A minibinder for a plant glutaredoxin domain-containing protein

The target is a glutaredoxin domain-containing protein from Mesangiospermae, or possibly one domain of it.

Target sequence: MQIAQDLPSPIGTTAAGGAGKEPVARNMEAVFENVTHLVSGNAVVVFTLSGCCMCHVVKQLLFGLGVGPTIVELDRDASGRDIYALLLRLSGNRQPVVPAVFVGGKFLGGLETVMACHINGTLVPLLKDAGGLWL

Starting binder: PEFFKESMKKEIKEIAEKYPQLKDILKTMLEAFEELLEDGEMSEEELYEQFLKALKKIIEIAES

The structures here are computed rather than measured, so every effect on binding is a prediction.

The first mutant changes binder E to W at position 35, in helix 2, and it ranks lower than the starting design. The glutamate hydrogen-bonds to target H56 and Q60, whereas the tryptophan only leans against H56. A bulky ring seems a poor match for this polar edge.

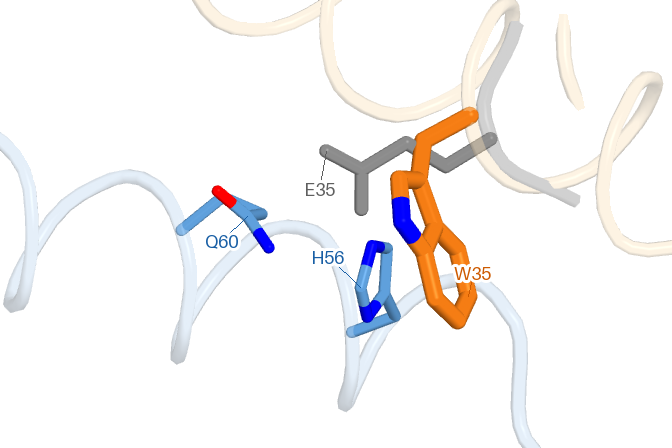
E to W at position 35 beside target H56 and Q60, with the old side chain gray, the new one orange and target residues blue. In every panel, a dashed line is a polar contact in that particular model; some don't hold up in repeat predictions, and the text doesn't count them.

With I to V at position 25, also in helix 2, the rank is essentially unchanged. Valine reaches the same target residues, M115, H118 and I119, although binder I58 loses touch with M115. A slightly smaller branched hydrocarbon apparently serves, but the start remains the incumbent.

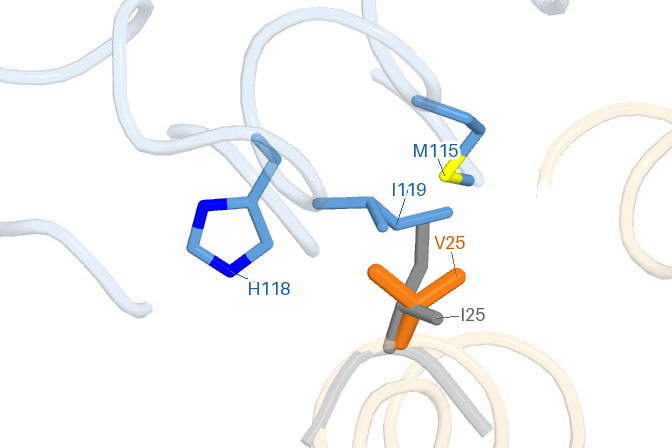
I to V at position 25, with target M115, H118 and I119.

I to H at position 25 makes the modelled interaction much weaker. Histidine hydrogen-bonds to target H118 and stays against I119, but gives up M115. Since valine is tolerated, I infer that the site wants nonpolar contact, which a hydrogen bond does not replace.

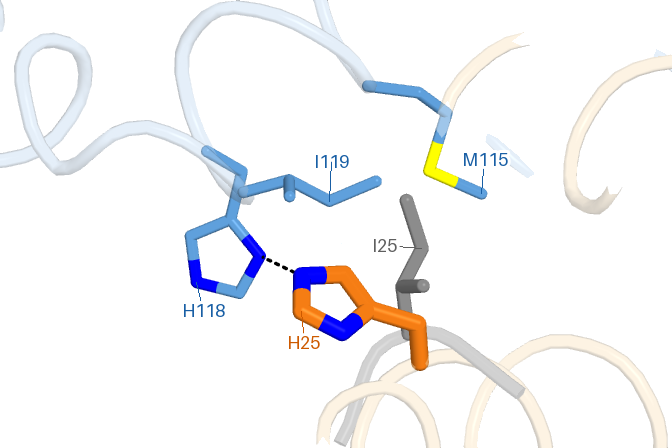
I to H at position 25, with target M115, H118 and I119.

Next come A to H at position 32, in helix 2, and Q to V at position 50, in helix 3. The pair is far inferior by the score. In the incumbent, A32 nestles against target H56, V57 and Q60, and Q50 lies on target C53. The mutant cannot be placed reliably, so there are no new contacts to read. Crowding at 32 is plausible, but either substitution could be responsible.

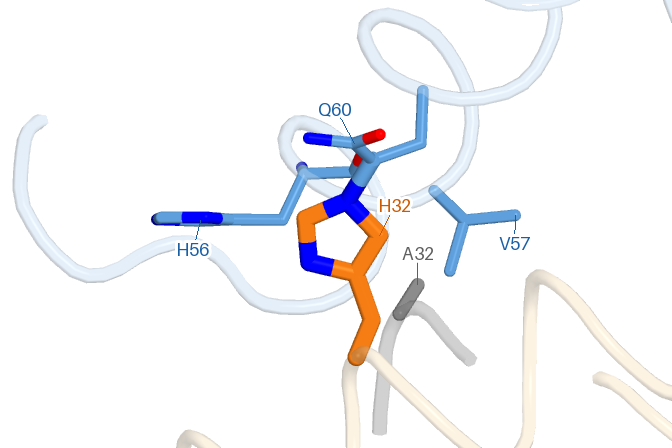
A to H at position 32, with target H56, V57 and Q60.

Combining E to R at position 35 with K to R at position 57, in helix 3, gives a mutant expected to be a much weaker binder. R35 keeps a hydrogen bond to target Q60 but none to H56. R57 forms a salt bridge with target E112, which the lysine simply rested against, and binder I61 loses target I119. The new charge pair evidently does not rescue the combination.

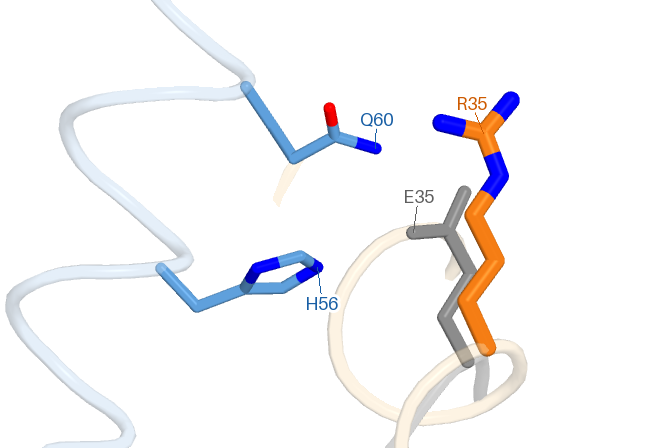
E to R at position 35 in the double mutant, with target H56 and Q60.

On its own, E to R at position 35 also ranks far lower. The arginine only grazes target H56 and Q60, where glutamate forms hydrogen bonds. A long, positive side chain seems ill suited here. This substitution could account for the previous result, leaving the effect of R57 unresolved.

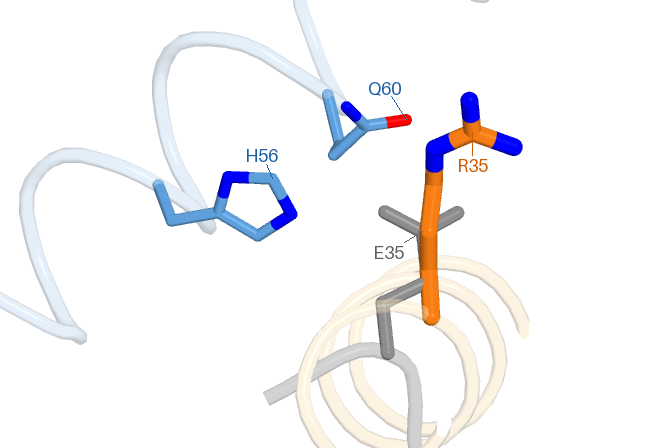
E to R at position 35 alone, with target H56 and Q60.

When A to G at position 32 accompanies Q to N at position 50, the modelled interaction weakens greatly. Asparagine still meets target C53, but glycine loses V57 and scarcely reaches H56 and Q60. Removing the methyl group probably costs both packing and helix stability, though the shorter side chain at 50 may contribute.

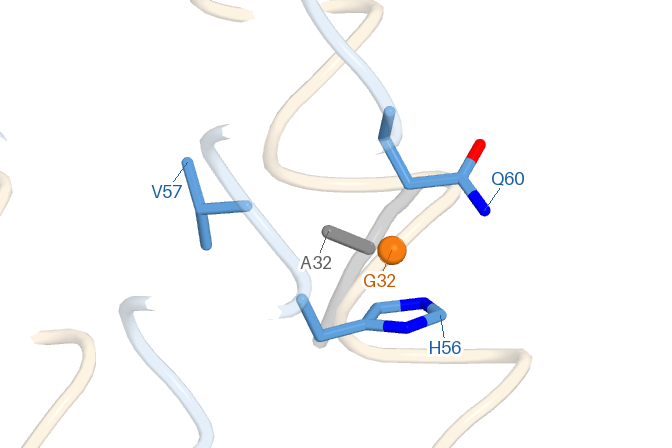
A to G at position 32, with target H56, V57 and Q60.

A to I at position 54, in helix 3, ranks far higher. The alanine touches only target M54, while isoleucine also reaches target C53 and L111. The larger hydrocarbon appears to fill nonpolar space that alanine leaves open, bridging separate target helices. This mutant becomes the incumbent.

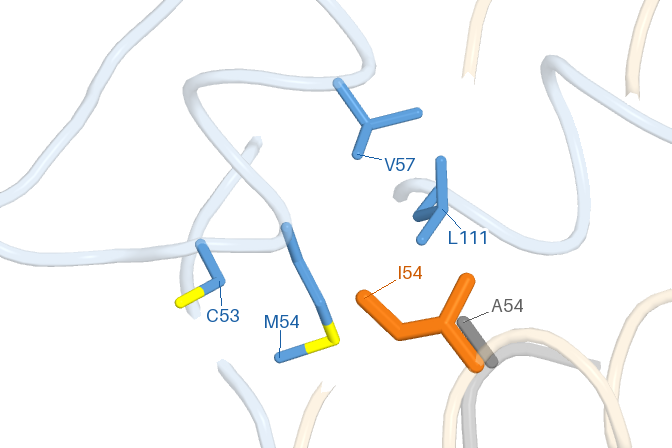
A to I at position 54, with target C53, M54, V57 and L111.

L to M at position 37, in helix 2, is level with the new incumbent by the score. Neither side chain makes lasting contact with the target, so this conservative exchange has little to alter. It is not kept.

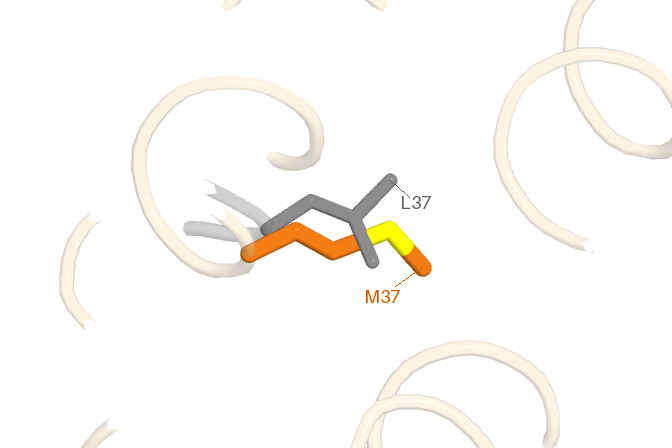
L to M at position 37, with no target residue close enough to draw.

After E to D at position 35, the modelled interaction is about as strong as before. Aspartate hydrogen-bonds to target Q60 but not H56, and binder I61 slips off target M115. The bond to H56 looks dispensable, at least with a short acidic side chain. The incumbent keeps E35.

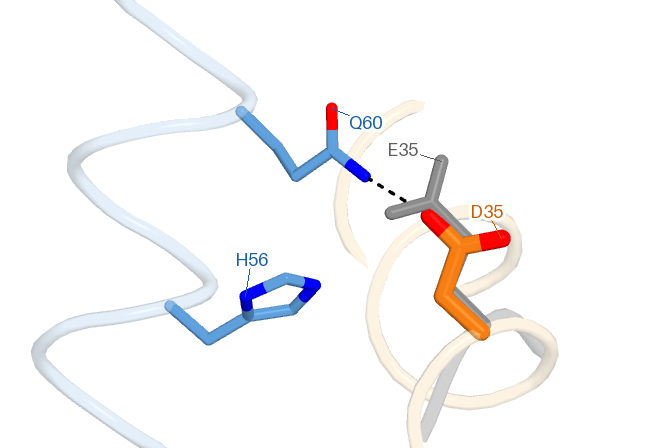
E to D at position 35, with target H56 and Q60.

The mutant with I to T at position 54 and I to P at position 61 is expected to bind much more weakly. Threonine retains target M54 but loses C53 and L111. Near the end of helix 3, I61 covers target E112, M115, A116 and I119, whereas proline just brushes E112 and probably distorts the helix. Binder K57 also trades its salt bridge with E112 for contact with target M54, and binder E60 comes near the like charge of E112. Both substitutions remove nonpolar contact, and their shares cannot be separated.

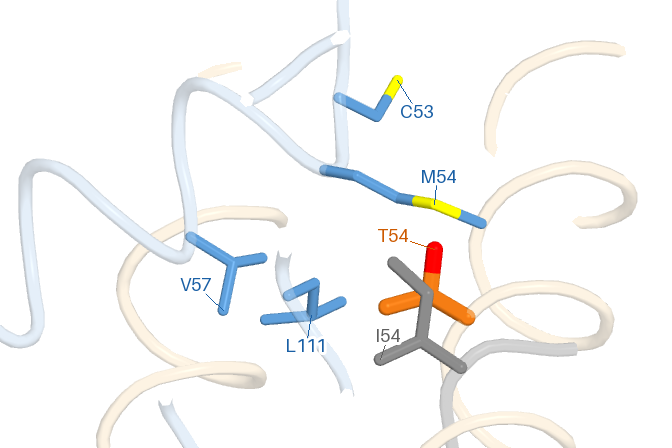
I to T at position 54, with target C53, M54, V57 and L111.

I to M at position 58, in helix 3, leaves the rank about where it was. Both side chains lie against target M115, suggesting that nonpolar character matters more than exact shape here. The incumbent stands.

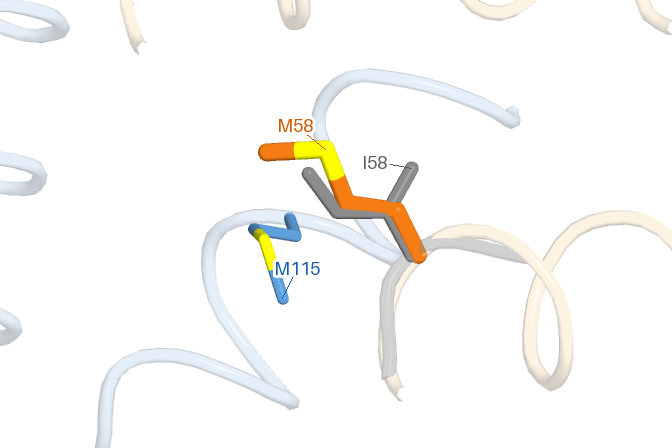
I to M at position 58, with target M115.

For E to A at position 35, predicted binding is much the same. Alanine makes no persistent target contact, but binder E31, a turn away, picks up a hydrogen bond to target Q60 and may compensate. The earlier penalties for tryptophan and arginine therefore probably reflect added bulk or positive charge more than lost hydrogen bonds, although they were tested before I54 was present. E35 stays.

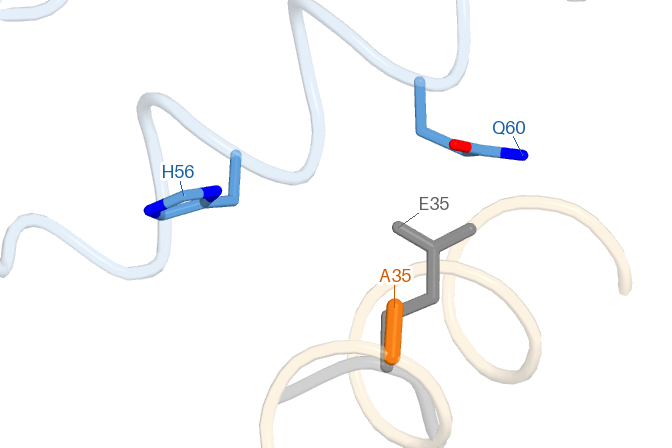
E to A at position 35, with target H56 and Q60.

D to E at position 24 and E to S at position 31, both in helix 2, together make no real difference to the score. The hydrogen bond from D24 to target H118 disappears, and neither residue at 31 engages the target consistently. That peripheral bond seems to be worth little. Neither substitution is retained.

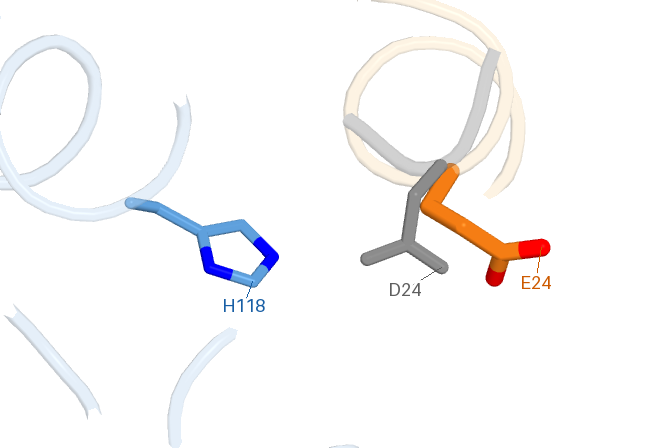
D to E at position 24, with target H118.

With D to R at position 39, in helix 2, and K to M at position 57, the modelled interaction gets stronger. R39 only skims target H56, where the aspartate had no stable contact. M57 gives up the lysine's salt bridge to target E112 but still lies against that residue, and it spreads onto target M54, L111 and M115. Binder K53 gains contact with target M54, and binder I54 with M115. The wider nonpolar coverage is the likelier explanation, although neither substitution is tested alone. Both pass into the new incumbent.

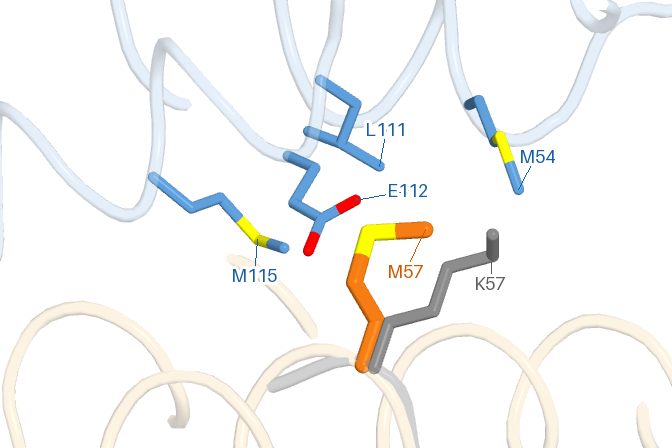
K to M at position 57, with target M54, L111, E112 and M115.

A mutant carrying E to R at position 14, in helix 1, and M to I at position 29 ranks about level with that incumbent. Position 14 stays clear of the target. Binder M29, which touched target V57 at the start, has no regular contact by now, and isoleucine only approaches V57 and M115. Binder I58 gains target I119 while I54 loses M115, perhaps an even trade. The pair is dropped.

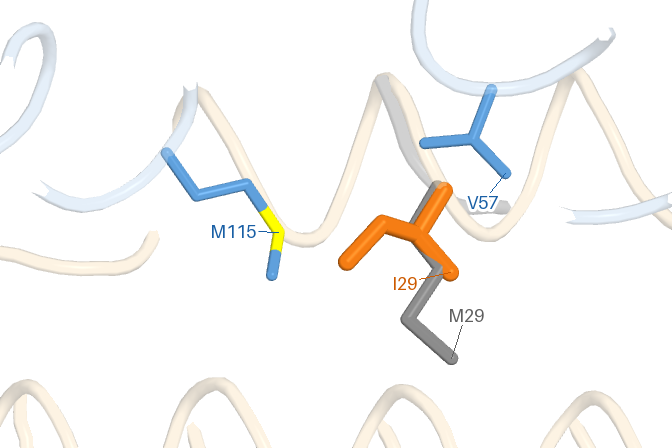
M to I at position 29, with target V57 and M115.

A to P at position 32 together with F to Y at position 33 is far inferior by the score. In the incumbent, A32 meets target V57 and Q60, and F33 sits on target C53 and V57. The mutant has no dependable modelled position on the target. Proline could kink helix 2, and the tyrosine hydroxyl could be awkward in a nonpolar site, but the pair does not distinguish these possibilities.

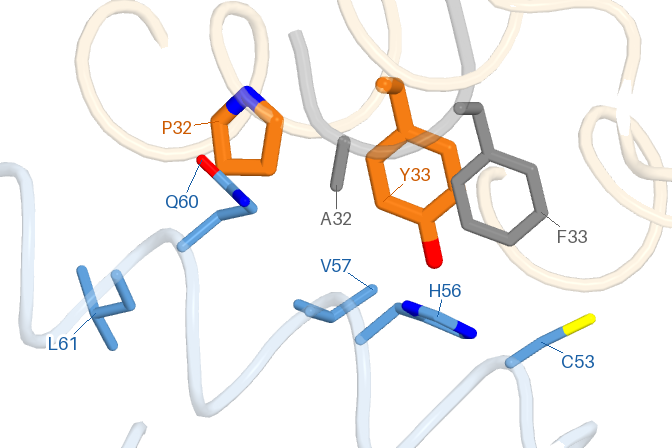
A to P at position 32 and F to Y at position 33, with target C53, H56, V57, Q60 and L61.

R to I at position 39, paired with I to V at position 58, is expected to bind about as well as the incumbent. The slight contact with target H56 goes, and valine keeps target M115, though binder I54 loses it. Doing without the arginine supports, without proving, the idea that M57 drove the earlier gain. The incumbent is unchanged.

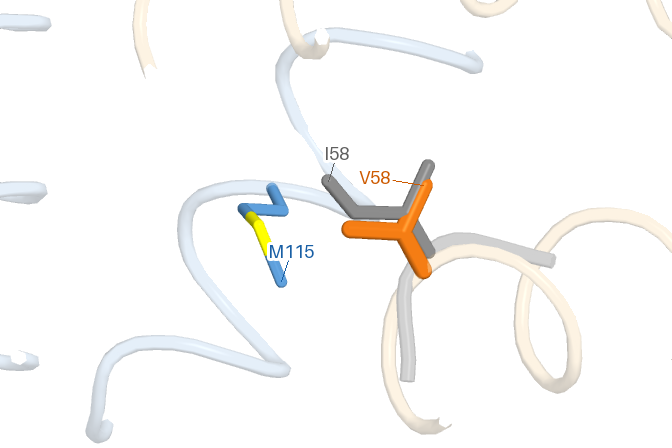
I to V at position 58, with target M115.

F to V at position 33 plus I to M at position 54 yields a comparable rank. Valine hardly reaches target C53 and V57, while the binder's new M54 picks up V57, keeps target M54 and L111, and loses M115. Binder M42 shifts from target C53 to G51 as binder L47 moves onto C53. Binder K53 loses target M54, and binder M57 loses M115. The methionine may make up for the missing ring, so F33 is not shown to be expendable. Neither substitution is carried forward.

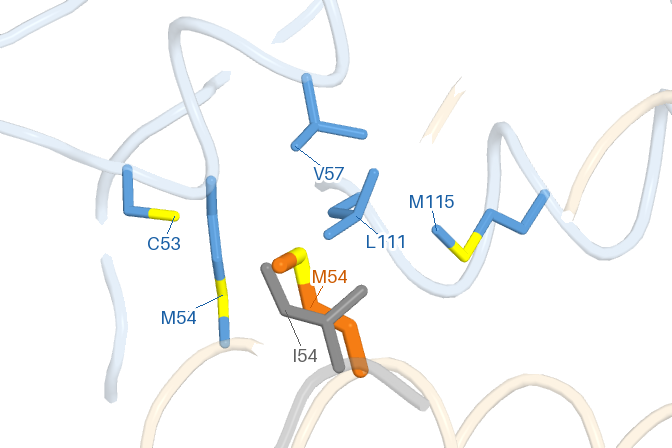
I to M at position 54, with target C53, M54, V57, L111 and M115.

The best design overall carries A to I at position 54, D to R at position 39 and K to M at position 57. It ranks far higher than the start, and its interface is predicted with confidence.

Final binder: PEFFKESMKKEIKEIAEKYPQLKDILKTMLEAFEELLERGEMSEEELYEQFLKILKMIIEIAES

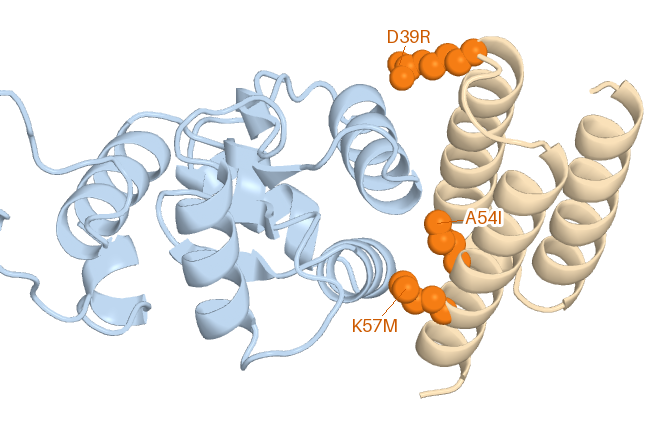
The final complex, with the target pale blue, the binder pale orange and side chains that differ from the start as orange spheres.

For this target, the predictions favor broad nonpolar coverage from binder helices 2 and 3. The clearest preference is a sizeable hydrophobic side chain at position 54, against target M54 and L111. Methionine at 57 appears to extend that patch to target M115 and to be worth more than a salt bridge to E112. Around target M115 and I119, the favored arrangement is isoleucine or valine at 25, a medium-sized nonpolar residue at 58, and isoleucine at 61, supported by binder L22.

Across the site, alanine at 32 fits closely against target V57 and Q60. Every replacement tried there ranks far lower, though always with a second substitution. Binder F33, L36, M42 and Q50 surround target C53, and binder T28 lies against target Q60 and L61. Position 35 accepts an acidic or small residue, and individual hydrogen bonds at the rim seem to count for little. The predictions argue against tryptophan or arginine at 35, histidine at 25 and, with less certainty, proline or glycine in the contacting helices.